Engineering a nanobody against a PadR family transcription regulator

The site considered here poses a problem of mixed chemistry. A helical face displaying tyrosine, leucine and isoleucine lies beside a loop rich in arginine, so a binder must cover nonpolar surface while accommodating charges that are costly to remove from water. The target is a PadR N-terminal domain-containing protein from Gemmatimonadaceae, and the binder is a nanobody (VHH).

Target sequence: MPNTANELQEPAEYLPLSPQDFQVLMVLFDQPLHGYGIVKAASDGSSKPVLDLGSLYRIISRLIKRGLIQAAPVEQPSSKRQRRYYRATDLGKRVARAEAVRLRELLRSKQAELLWEKP

Starting nanobody: QVQLQESGGGLVQPGGSLRLSCAASGSDVSKNVLGWYRQVPGKERELVATIPDDGEIYFADSARGRFTISRGNAKNTVYLQMNNLKPEDTAVYYCWSLNIWSNEPETWGQGTQVTVSS

The two are predicted to dock like this:
Amino acid sequence: MPNTANELQEPAEYLPLSPQDFQVLMVLFDQPLHGYGIVKAASDGSSKPVLDLGSLYRIISRLIKRGLIQAAPVEQPSSKRQRRYYRATDLGKRVARAEAVRLRELLRSKQAELLWEKP
Amino acid sequence: QVQLQESGGGLVQPGGSLRLSCAASGSDVSKNVLGWYRQVPGKERELVATIPDDGEIYFADSARGRFTISRGNAKNTVYLQMNNLKPEDTAVYYCWSLNIWSNEPETWGQGTQVTVSS
């Protein structure tokens, strides 16, 4: 049973993700984005965004070092400032899915059901 | 090991300007994100601005429109031009460096005091 690198890297070993790590991974799930685009996408529809710019590059660094995201070459005109884009790796996508399942199961627990009961 | 040395802090009246400088040495920082944080005693450091090696400059809301950040031609020096200073800008300002591609830890300078007082 020799394993590929992905089989040796079980998604559960990366969990739980911090809320900020998960948010970045989610917005990169199906599209590459540059740094400012990540912050904007993470803020969409929220009055109290989890992601702030003071932590953006630390989050990107952590996710790259863990192999969950990587640089994504995106064709850009050479006459304009080049933006660095990021995308989720195959492992990053597997980890994002596993975290989503973990959180869904947590929210289905008896303890969580008490939280939804009337005040 | 990246080493960062700030300069340019001091006492200034409200409405005044200061230019902070930070020189990086000890390692090649050409691919690092550079930036400035500040800290009021008893509070956490907060982001002021970042400038990556190749990409978008970013400012905290408190700095946007009043401060500018730039990088020297050799990419080993970063500057923070602070205009229209207010008493709430009083803090220790720290230069900061991060290589997002390596296992090296982020690096901080020793800090330079900025005091805005009449």

All structures are models, and every statement about binding is a prediction computed from them, not a measurement. Residues are numbered sequentially along each chain, without an antibody numbering scheme. Each design mutates the parent sequence, meaning the best nanobody so far, and is compared with it.

1. The first design is Ile100Tyr. Ile100, in CDR3, packs against target Tyr57, Ser61 and Tyr86. Bottom line on Ile100Tyr: much poorer predicted binding. The model cannot place the nanobody with confidence, so no new contacts can be described. A long, rigid phenol may simply not fit a space that suits a compact aliphatic group.

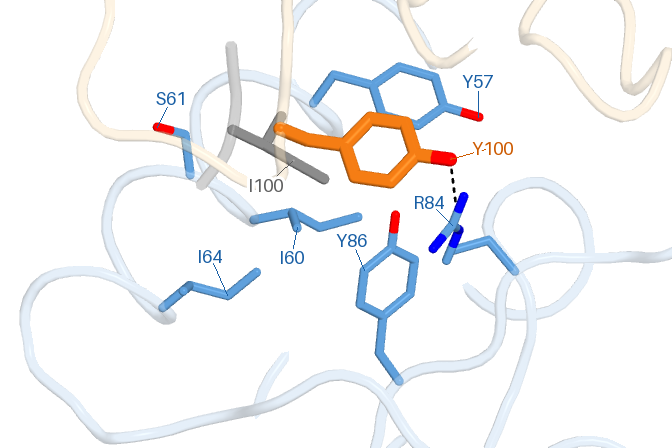
Ile100Tyr near target Tyr57, Ser61 and Tyr86, with the old side chain gray, the new one orange and target residues blue. Only one of the repeated predictions is pictured each time, with dashes for its possible hydrogen bonds; the description keeps to bonds found in a majority of the models.

2. In Leu98Phe/Ser102Ala, both mutations fall in CDR3. Leu98 lies against target Tyr57 and Arg58, while the backbone of Ser102 hydrogen-bonds to target Lys65. With the pair in place, predicted binding stays about level. Phe98 additionally reaches target Ser61, and Ala102 preserves the backbone bond, which needs no hydroxyl. The nanobody also gains packing on target Tyr57 and a bond to Ser61 elsewhere, yet these additions bring no clear benefit, and the parent sequence stands.

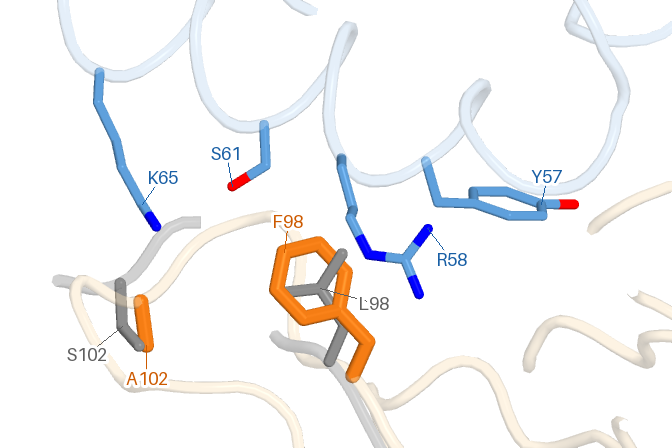
Leu98Phe/Ser102Ala with target Tyr57, Arg58, Ser61 and Lys65.

3. Leu98Trp/Glu106Val replaces the same leucine together with a CDR3 glutamate that forms a salt bridge to target Arg58. The combination seems to diminish predicted affinity severely. No reliable complex emerges. The indole may crowd the helix, and valine cannot pair with arginine, but the two effects cannot be separated.

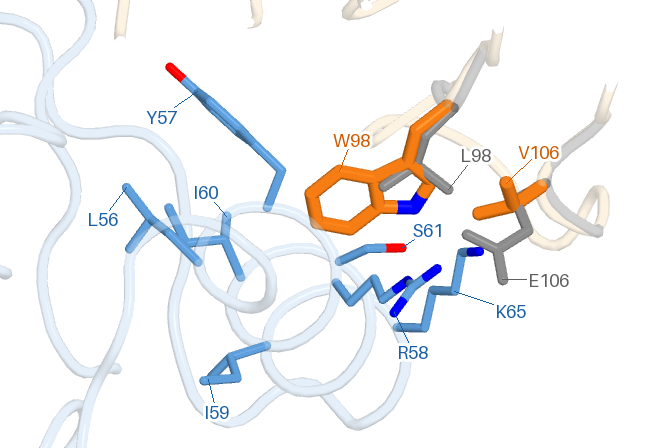
Leu98Trp/Glu106Val laid onto the earlier design's pose, near target Tyr57, Arg58 and Ser61.

4. Phe59Trp alters a CDR2 residue that only grazes target Leu53. Bottom line on Phe59Trp: predicted binding essentially unaffected. Tryptophan remains just as peripheral, so its larger ring presumably buries little extra target surface. The mutation is not kept.

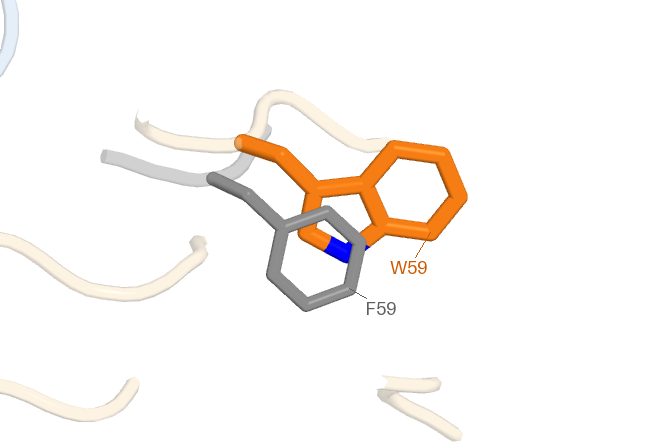
Phe59Trp, with no target residue close enough to be drawn.

5. Leu98Met changes only the side chain resting on target Tyr57 and Arg58. With Leu98Met in place, predicted binding falls. Methionine touches the same residues, so the contacts do not explain the loss. One possibility is that its flexible, unbranched chain fills the space less snugly.

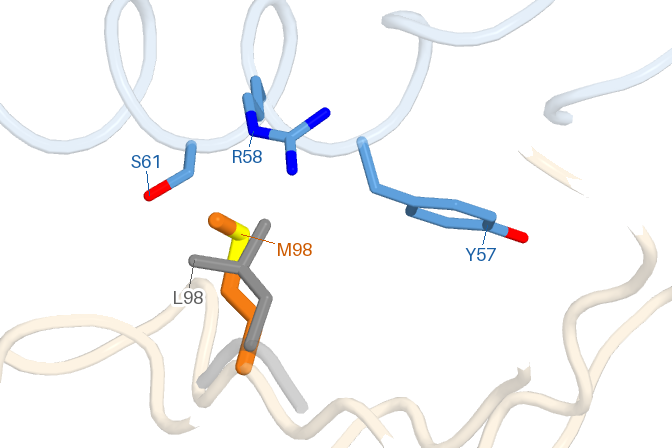
Leu98Met with target Tyr57, Arg58 and Ser61.

6. Asp54Tyr replaces a CDR2 aspartate that has only slight contact with Gln82 and Arg84 of the target loop. The mutation seems to enhance predicted affinity. Tyr54 packs against both residues, although nanobody Ile100 loses touch with target Tyr86. Glutamine and arginine offer methylene groups and planar ends on which a ring can lie, which probably counts for more than an unpaired negative charge nearby. Asp54Tyr enters the parent sequence.

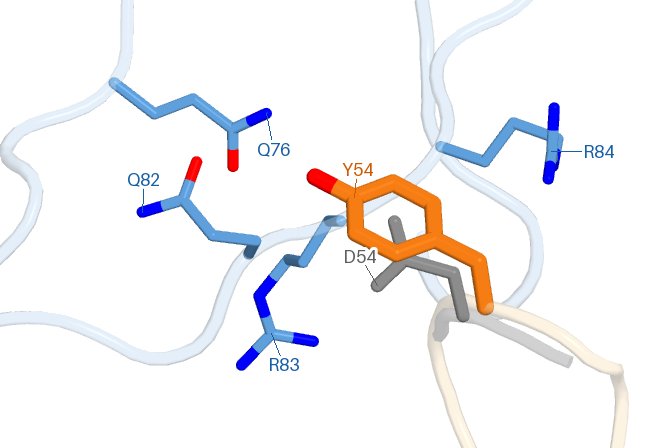
Asp54Tyr with target Gln82, Arg83 and Arg84.

7. Val33Thr changes a CDR1 residue packed against target Tyr57. Bottom line on Val33Thr: much poorer predicted binding. The model finds no dependable orientation. Threonine has nearly the shape of valine, so the likely problem is a hydroxyl placed where a methyl group suits the aromatic neighbor.

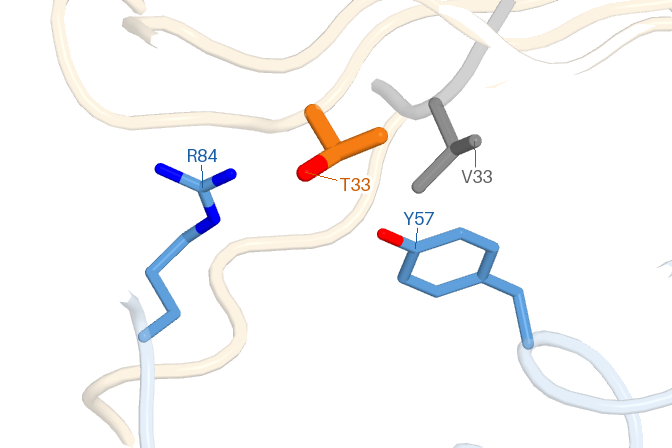
Val33Thr with target Tyr57 and Arg84.

8. Pro52Ala/Gly55His alters CDR2, where Pro52 now only brushes target Tyr57 and Gly55 skims target Gln82, Arg83 and Arg84. With the pair in place, predicted binding rises. Ala52 packs on target Tyr57, and the His55 backbone hydrogen-bonds to target Arg81. Nanobody Ile100 regains target Tyr86, while nanobody Glu56 stops packing on target Arg83. Replacing proline and glycine changes the conformations open to a loop, so CDR2 may be settling differently. Neither mutation can be credited alone, and both join the parent sequence.

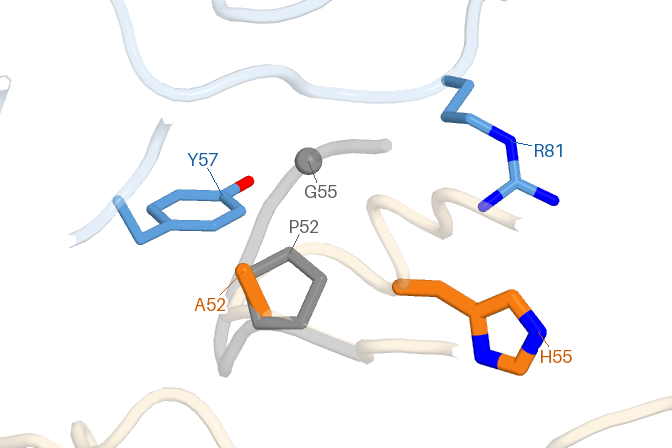
Pro52Ala/Gly55His with target Tyr57 and Arg81, the old binder laid onto the new pose.

9. Glu56Asn replaces a CDR2 glutamate that, in the current parent sequence, hydrogen-bonds to the backbone of target Gly35 and Tyr36. The mutation seems to diminish predicted affinity sharply. No trustworthy binding geometry is found. Asparagine is shorter and neutral, so it may neither reach that backbone nor complement the neighboring arginines.

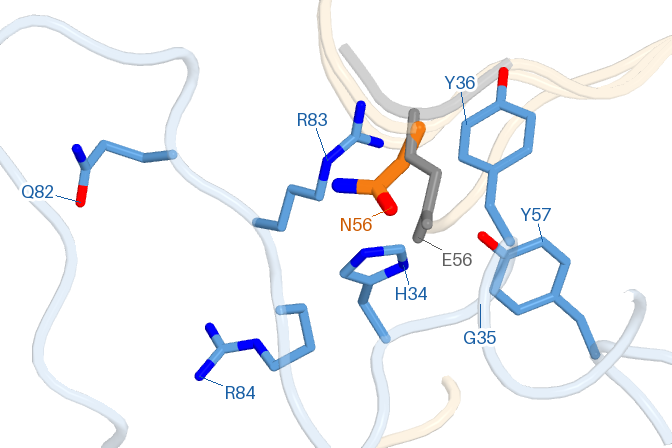
Glu56Asn laid onto the earlier design's pose, near target Gly35, Tyr36 and Arg83.

10. Val33Trp puts a large aromatic group in place of the valine contacting target Tyr57. Bottom line on Val33Trp: far weaker predicted binding. The placement of the nanobody becomes uncertain. There is probably no room for an indole this close to the tyrosine.

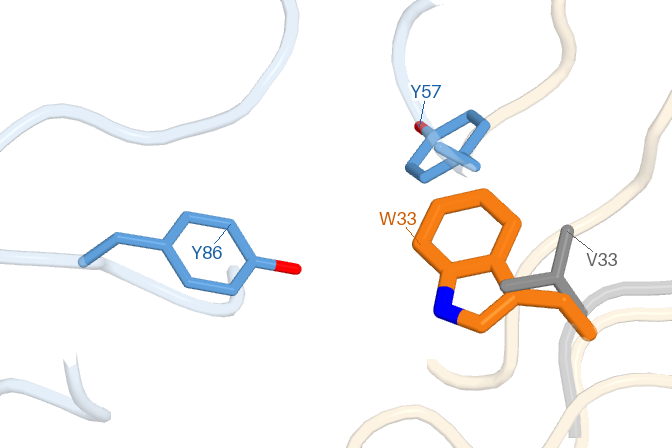
Val33Trp with target Tyr57 and Tyr86.

11. Val33Ala shortens the same side chain beside target Tyr57 to a methyl group. With Val33Ala in place, predicted binding falls steeply. Alanine still touches the tyrosine, and nanobody Tyr54 gains a hydrogen bond to target Arg84. However, nanobody Glu56 loses its bond to the target Tyr36 backbone, and nanobody Leu98 leaves target Arg58. Taken with threonine and tryptophan, this suggests that the position needs both the size and the nonpolar character of valine.

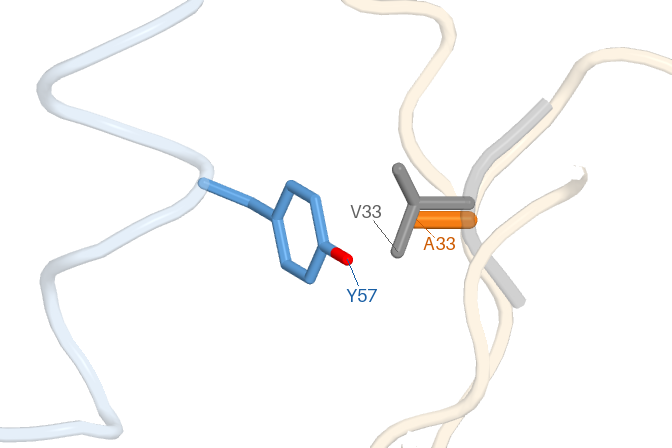
Val33Ala with target Tyr57.

12. Asp53Gln/Glu56Phe replaces two CDR2 acids. Asp53 forms a salt bridge with target Arg84, and Glu56 bonds to the backbone of target Gly35 and Tyr36. The pair seems to diminish predicted affinity greatly. The model settles on no convincing complex. Glutamine lacks the charge and phenylalanine lacks a hydrogen-bonding side chain, so either could be responsible.

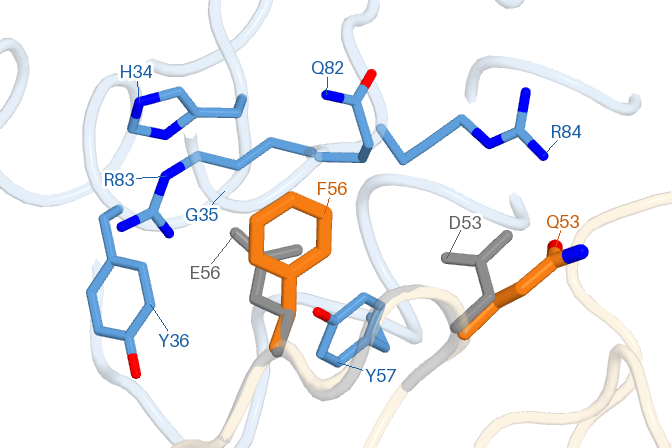
Asp53Gln/Glu56Phe laid onto the earlier design's pose, near target Gly35, Tyr36, Arg83 and Arg84.

13. Asp53Ser/Phe59Arg exchanges the aspartate paired with target Arg84 and the phenylalanine at the edge of target Leu53. Bottom line on this pair: much poorer predicted binding. Ser53 hydrogen-bonds to target Arg84, Arg59 stays marginal, and nanobody Ala52 loses its packing on target Tyr57. Both mutations make the nanobody more positive, which plausibly disfavors a basic site.

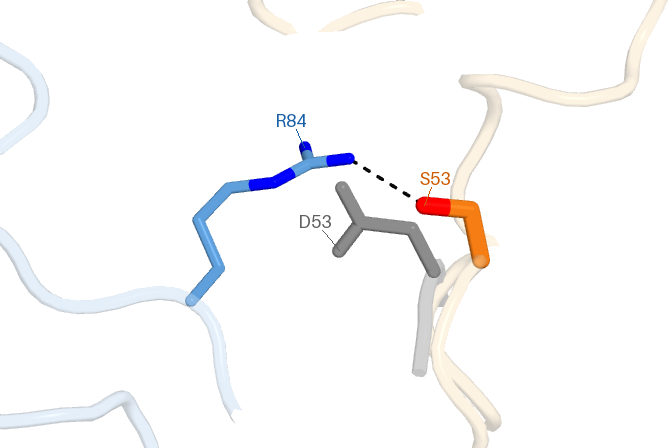
The Asp53Ser mutation of this design, with target Arg84.

14. Asp53Ser alone isolates the residue that bridges to target Arg84. With Asp53Ser in place, predicted binding falls, though less than for the preceding pair. Here serine makes no lasting contact, and CDR3 loses packing on target Arg58, Ile64 and Arg84. A neutral hydroxyl appears to be a poor substitute for the carboxylate, whether or not it reaches the arginine. The comparison also suggests that Phe59Arg carries a cost of its own.

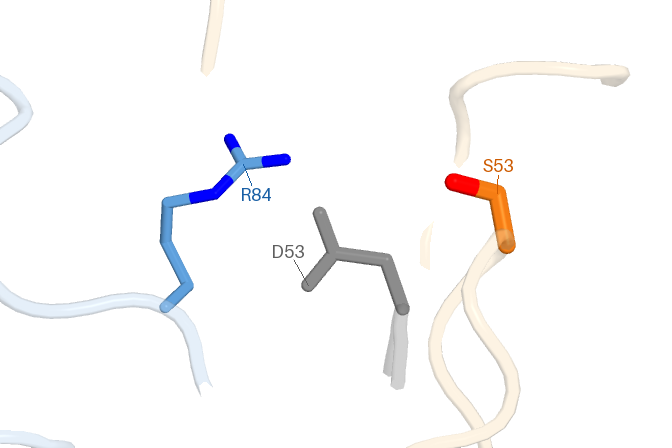
Asp53Ser with target Arg84.

15. Glu56Ser substitutes a small polar group for the glutamate bonded to the backbone of target Gly35 and Tyr36. The mutation seems to diminish predicted affinity drastically. The model yields no credible docking arrangement. Like asparagine, serine is short and uncharged, which suggests that polarity alone is insufficient and that reach, charge or both are needed.

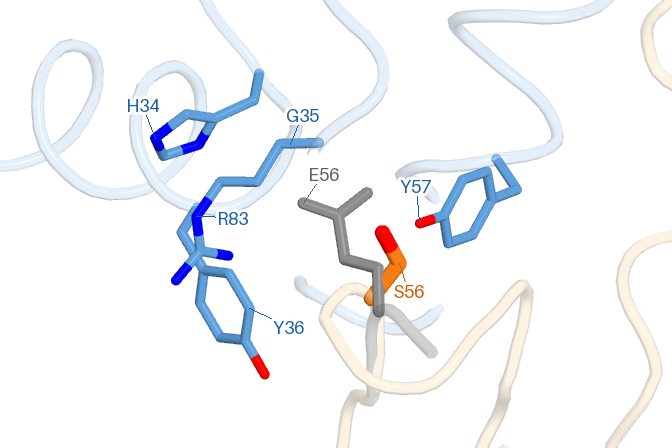
Glu56Ser laid onto the earlier design's pose, near target Gly35, Tyr36 and Arg83.

16. Leu98Thr/Ile100Leu alters CDR3, where Leu98 covers target Tyr57 and Arg58, and Ile100 now contacts target Tyr57, Ser61, Ile64 and Tyr86. Bottom line on this pair: far weaker predicted binding. Thr98 has no persistent contact, and Leu100 trades target Ile64 for Ile60. Nanobody Thr50 gains packing on target Tyr57, but nanobody Ala52, Glu56 and Trp101 each lose an interaction. Threonine is probably too short and polar to cover the helix, although the altered branching at position 100 may contribute.

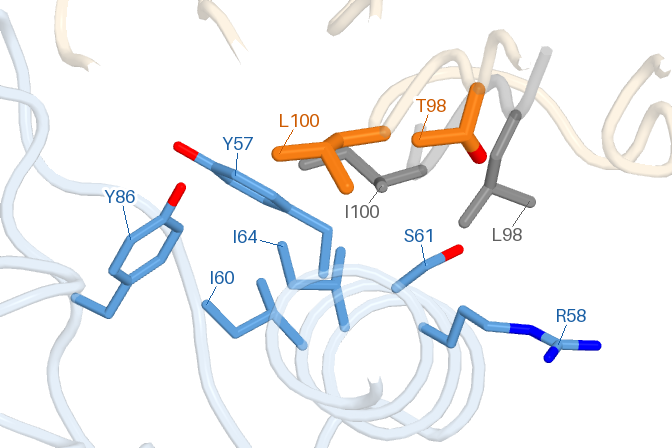
Leu98Thr/Ile100Leu with target Tyr57, Arg58, Ile60, Ser61, Ile64 and Tyr86.

17. Tyr54Val replaces a residue that now lies along target Gln82, Arg83 and Arg84 and bonds through its backbone to target Arg81. With Tyr54Val in place, predicted binding falls sharply. Valine holds no stable contact. The backbone of nanobody Lys31 gains a bond to target Arg84, but that arginine loses its salt bridge to Asp53 and its packing with Trp101, and nanobody Glu56 lets go of target Tyr36. Since tyrosine outperforms both aspartate and valine, its broad ring probably matters more than hydrophobicity as such.

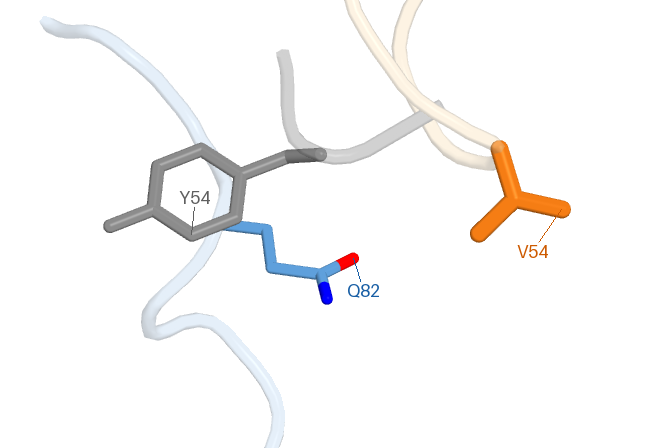
Tyr54Val with target Gln82, the old binder laid onto the new pose.

18. Tyr58Glu replaces a CDR2 tyrosine that packs on target Gly35, Tyr36, Leu53, Leu56 and Tyr57 and hydrogen-bonds to the backbone at Gly35 and Tyr36. The mutation seems to diminish predicted affinity. Glutamate retains contact only with target Leu53. Although the site is basic overall, this patch is largely nonpolar, and a carboxylate presumably cannot replace the ring.

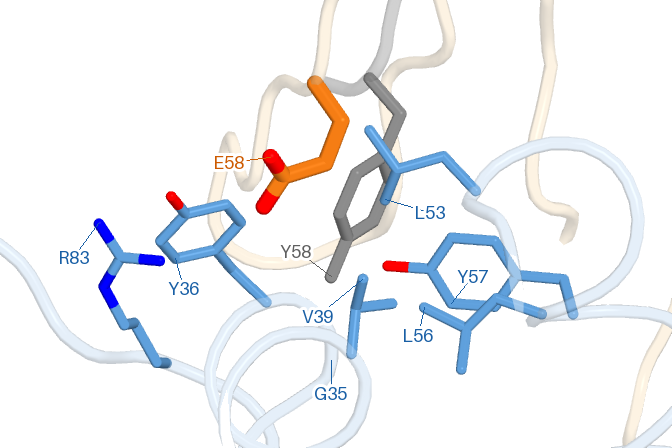
Tyr58Glu with target Gly35, Tyr36, Leu53, Leu56 and Tyr57.

19. Thr50Met changes a CDR2 residue that makes only glancing contact with target Tyr57. Bottom line on Thr50Met: improved predicted binding. Met50 packs on target Leu53 and Tyr57, suggesting that its longer, nonpolar chain fills space that threonine leaves open. Nanobody Tyr58 gains a hydrogen bond to target Tyr57, nanobody Trp96 meets target Arg58, and nanobody Glu56 gives up the target Tyr36 backbone while packing on Arg83. The mutation is kept.

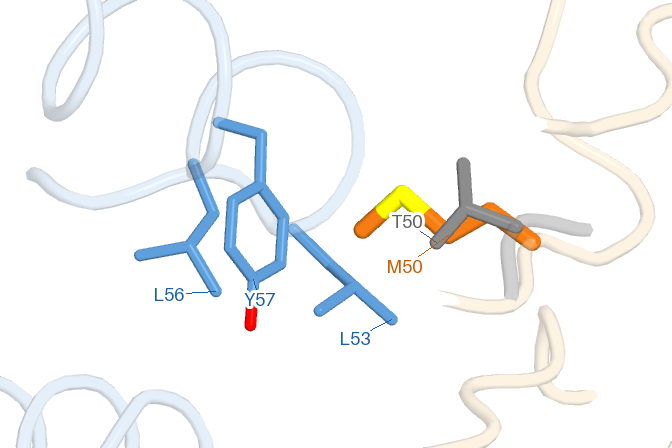
Thr50Met with target Leu53, Leu56 and Tyr57.

The best design is therefore Thr50Met/Pro52Ala/Asp54Tyr/Gly55His, with all its mutations in CDR2. Its interface is modeled with confidence, and it is predicted to bind far better than the starting nanobody.

Final nanobody: QVQLQESGGGLVQPGGSLRLSCAASGSDVSKNVLGWYRQVPGKERELVAMIADYHEIYFADSARGRFTISRGNAKNTVYLQMNNLKPEDTAVYYCWSLNIWSNEPETWGQGTQVTVSS

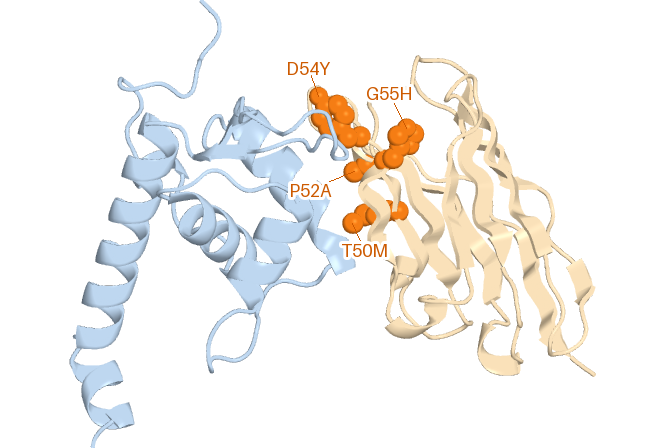
The final complex, with the target pale blue, the nanobody pale orange and the side chains that differ from the start as orange spheres.

For this target, the predictions favor closely fitted, mostly nonpolar side chains around its Tyr57. On the nanobody, these are valine at 33, methionine at 50, leucine at 98 and isoleucine at 100, with a tyrosine at 58 extending the contact to target Gly35 and Tyr36. Phenylalanine at 98 is tolerated alongside Ser102Ala, and alanine at 52 is favored in combination with histidine at 55. Nanobody Tyr37, Leu47, Trp96 and Trp101 also contact the target in the final model, but their contributions are untested.

At the target's arginines, the predictions favor an aromatic ring at nanobody position 54 and acids at 53 and 56, which in the final model pair with target Arg84 and Arg83, respectively. Nanobody Glu106 pairs with target Arg58, although it is never mutated alone. The changes to avoid are neutralizing these acids, altering the size or polarity of Val33, placing tyrosine at 100 or a small branched residue at 54, and substituting a charge for the ring at 58. Added bulk is favored where a side chain, as at 50 and 54, falls just short of a complementary surface that it can grow to reach.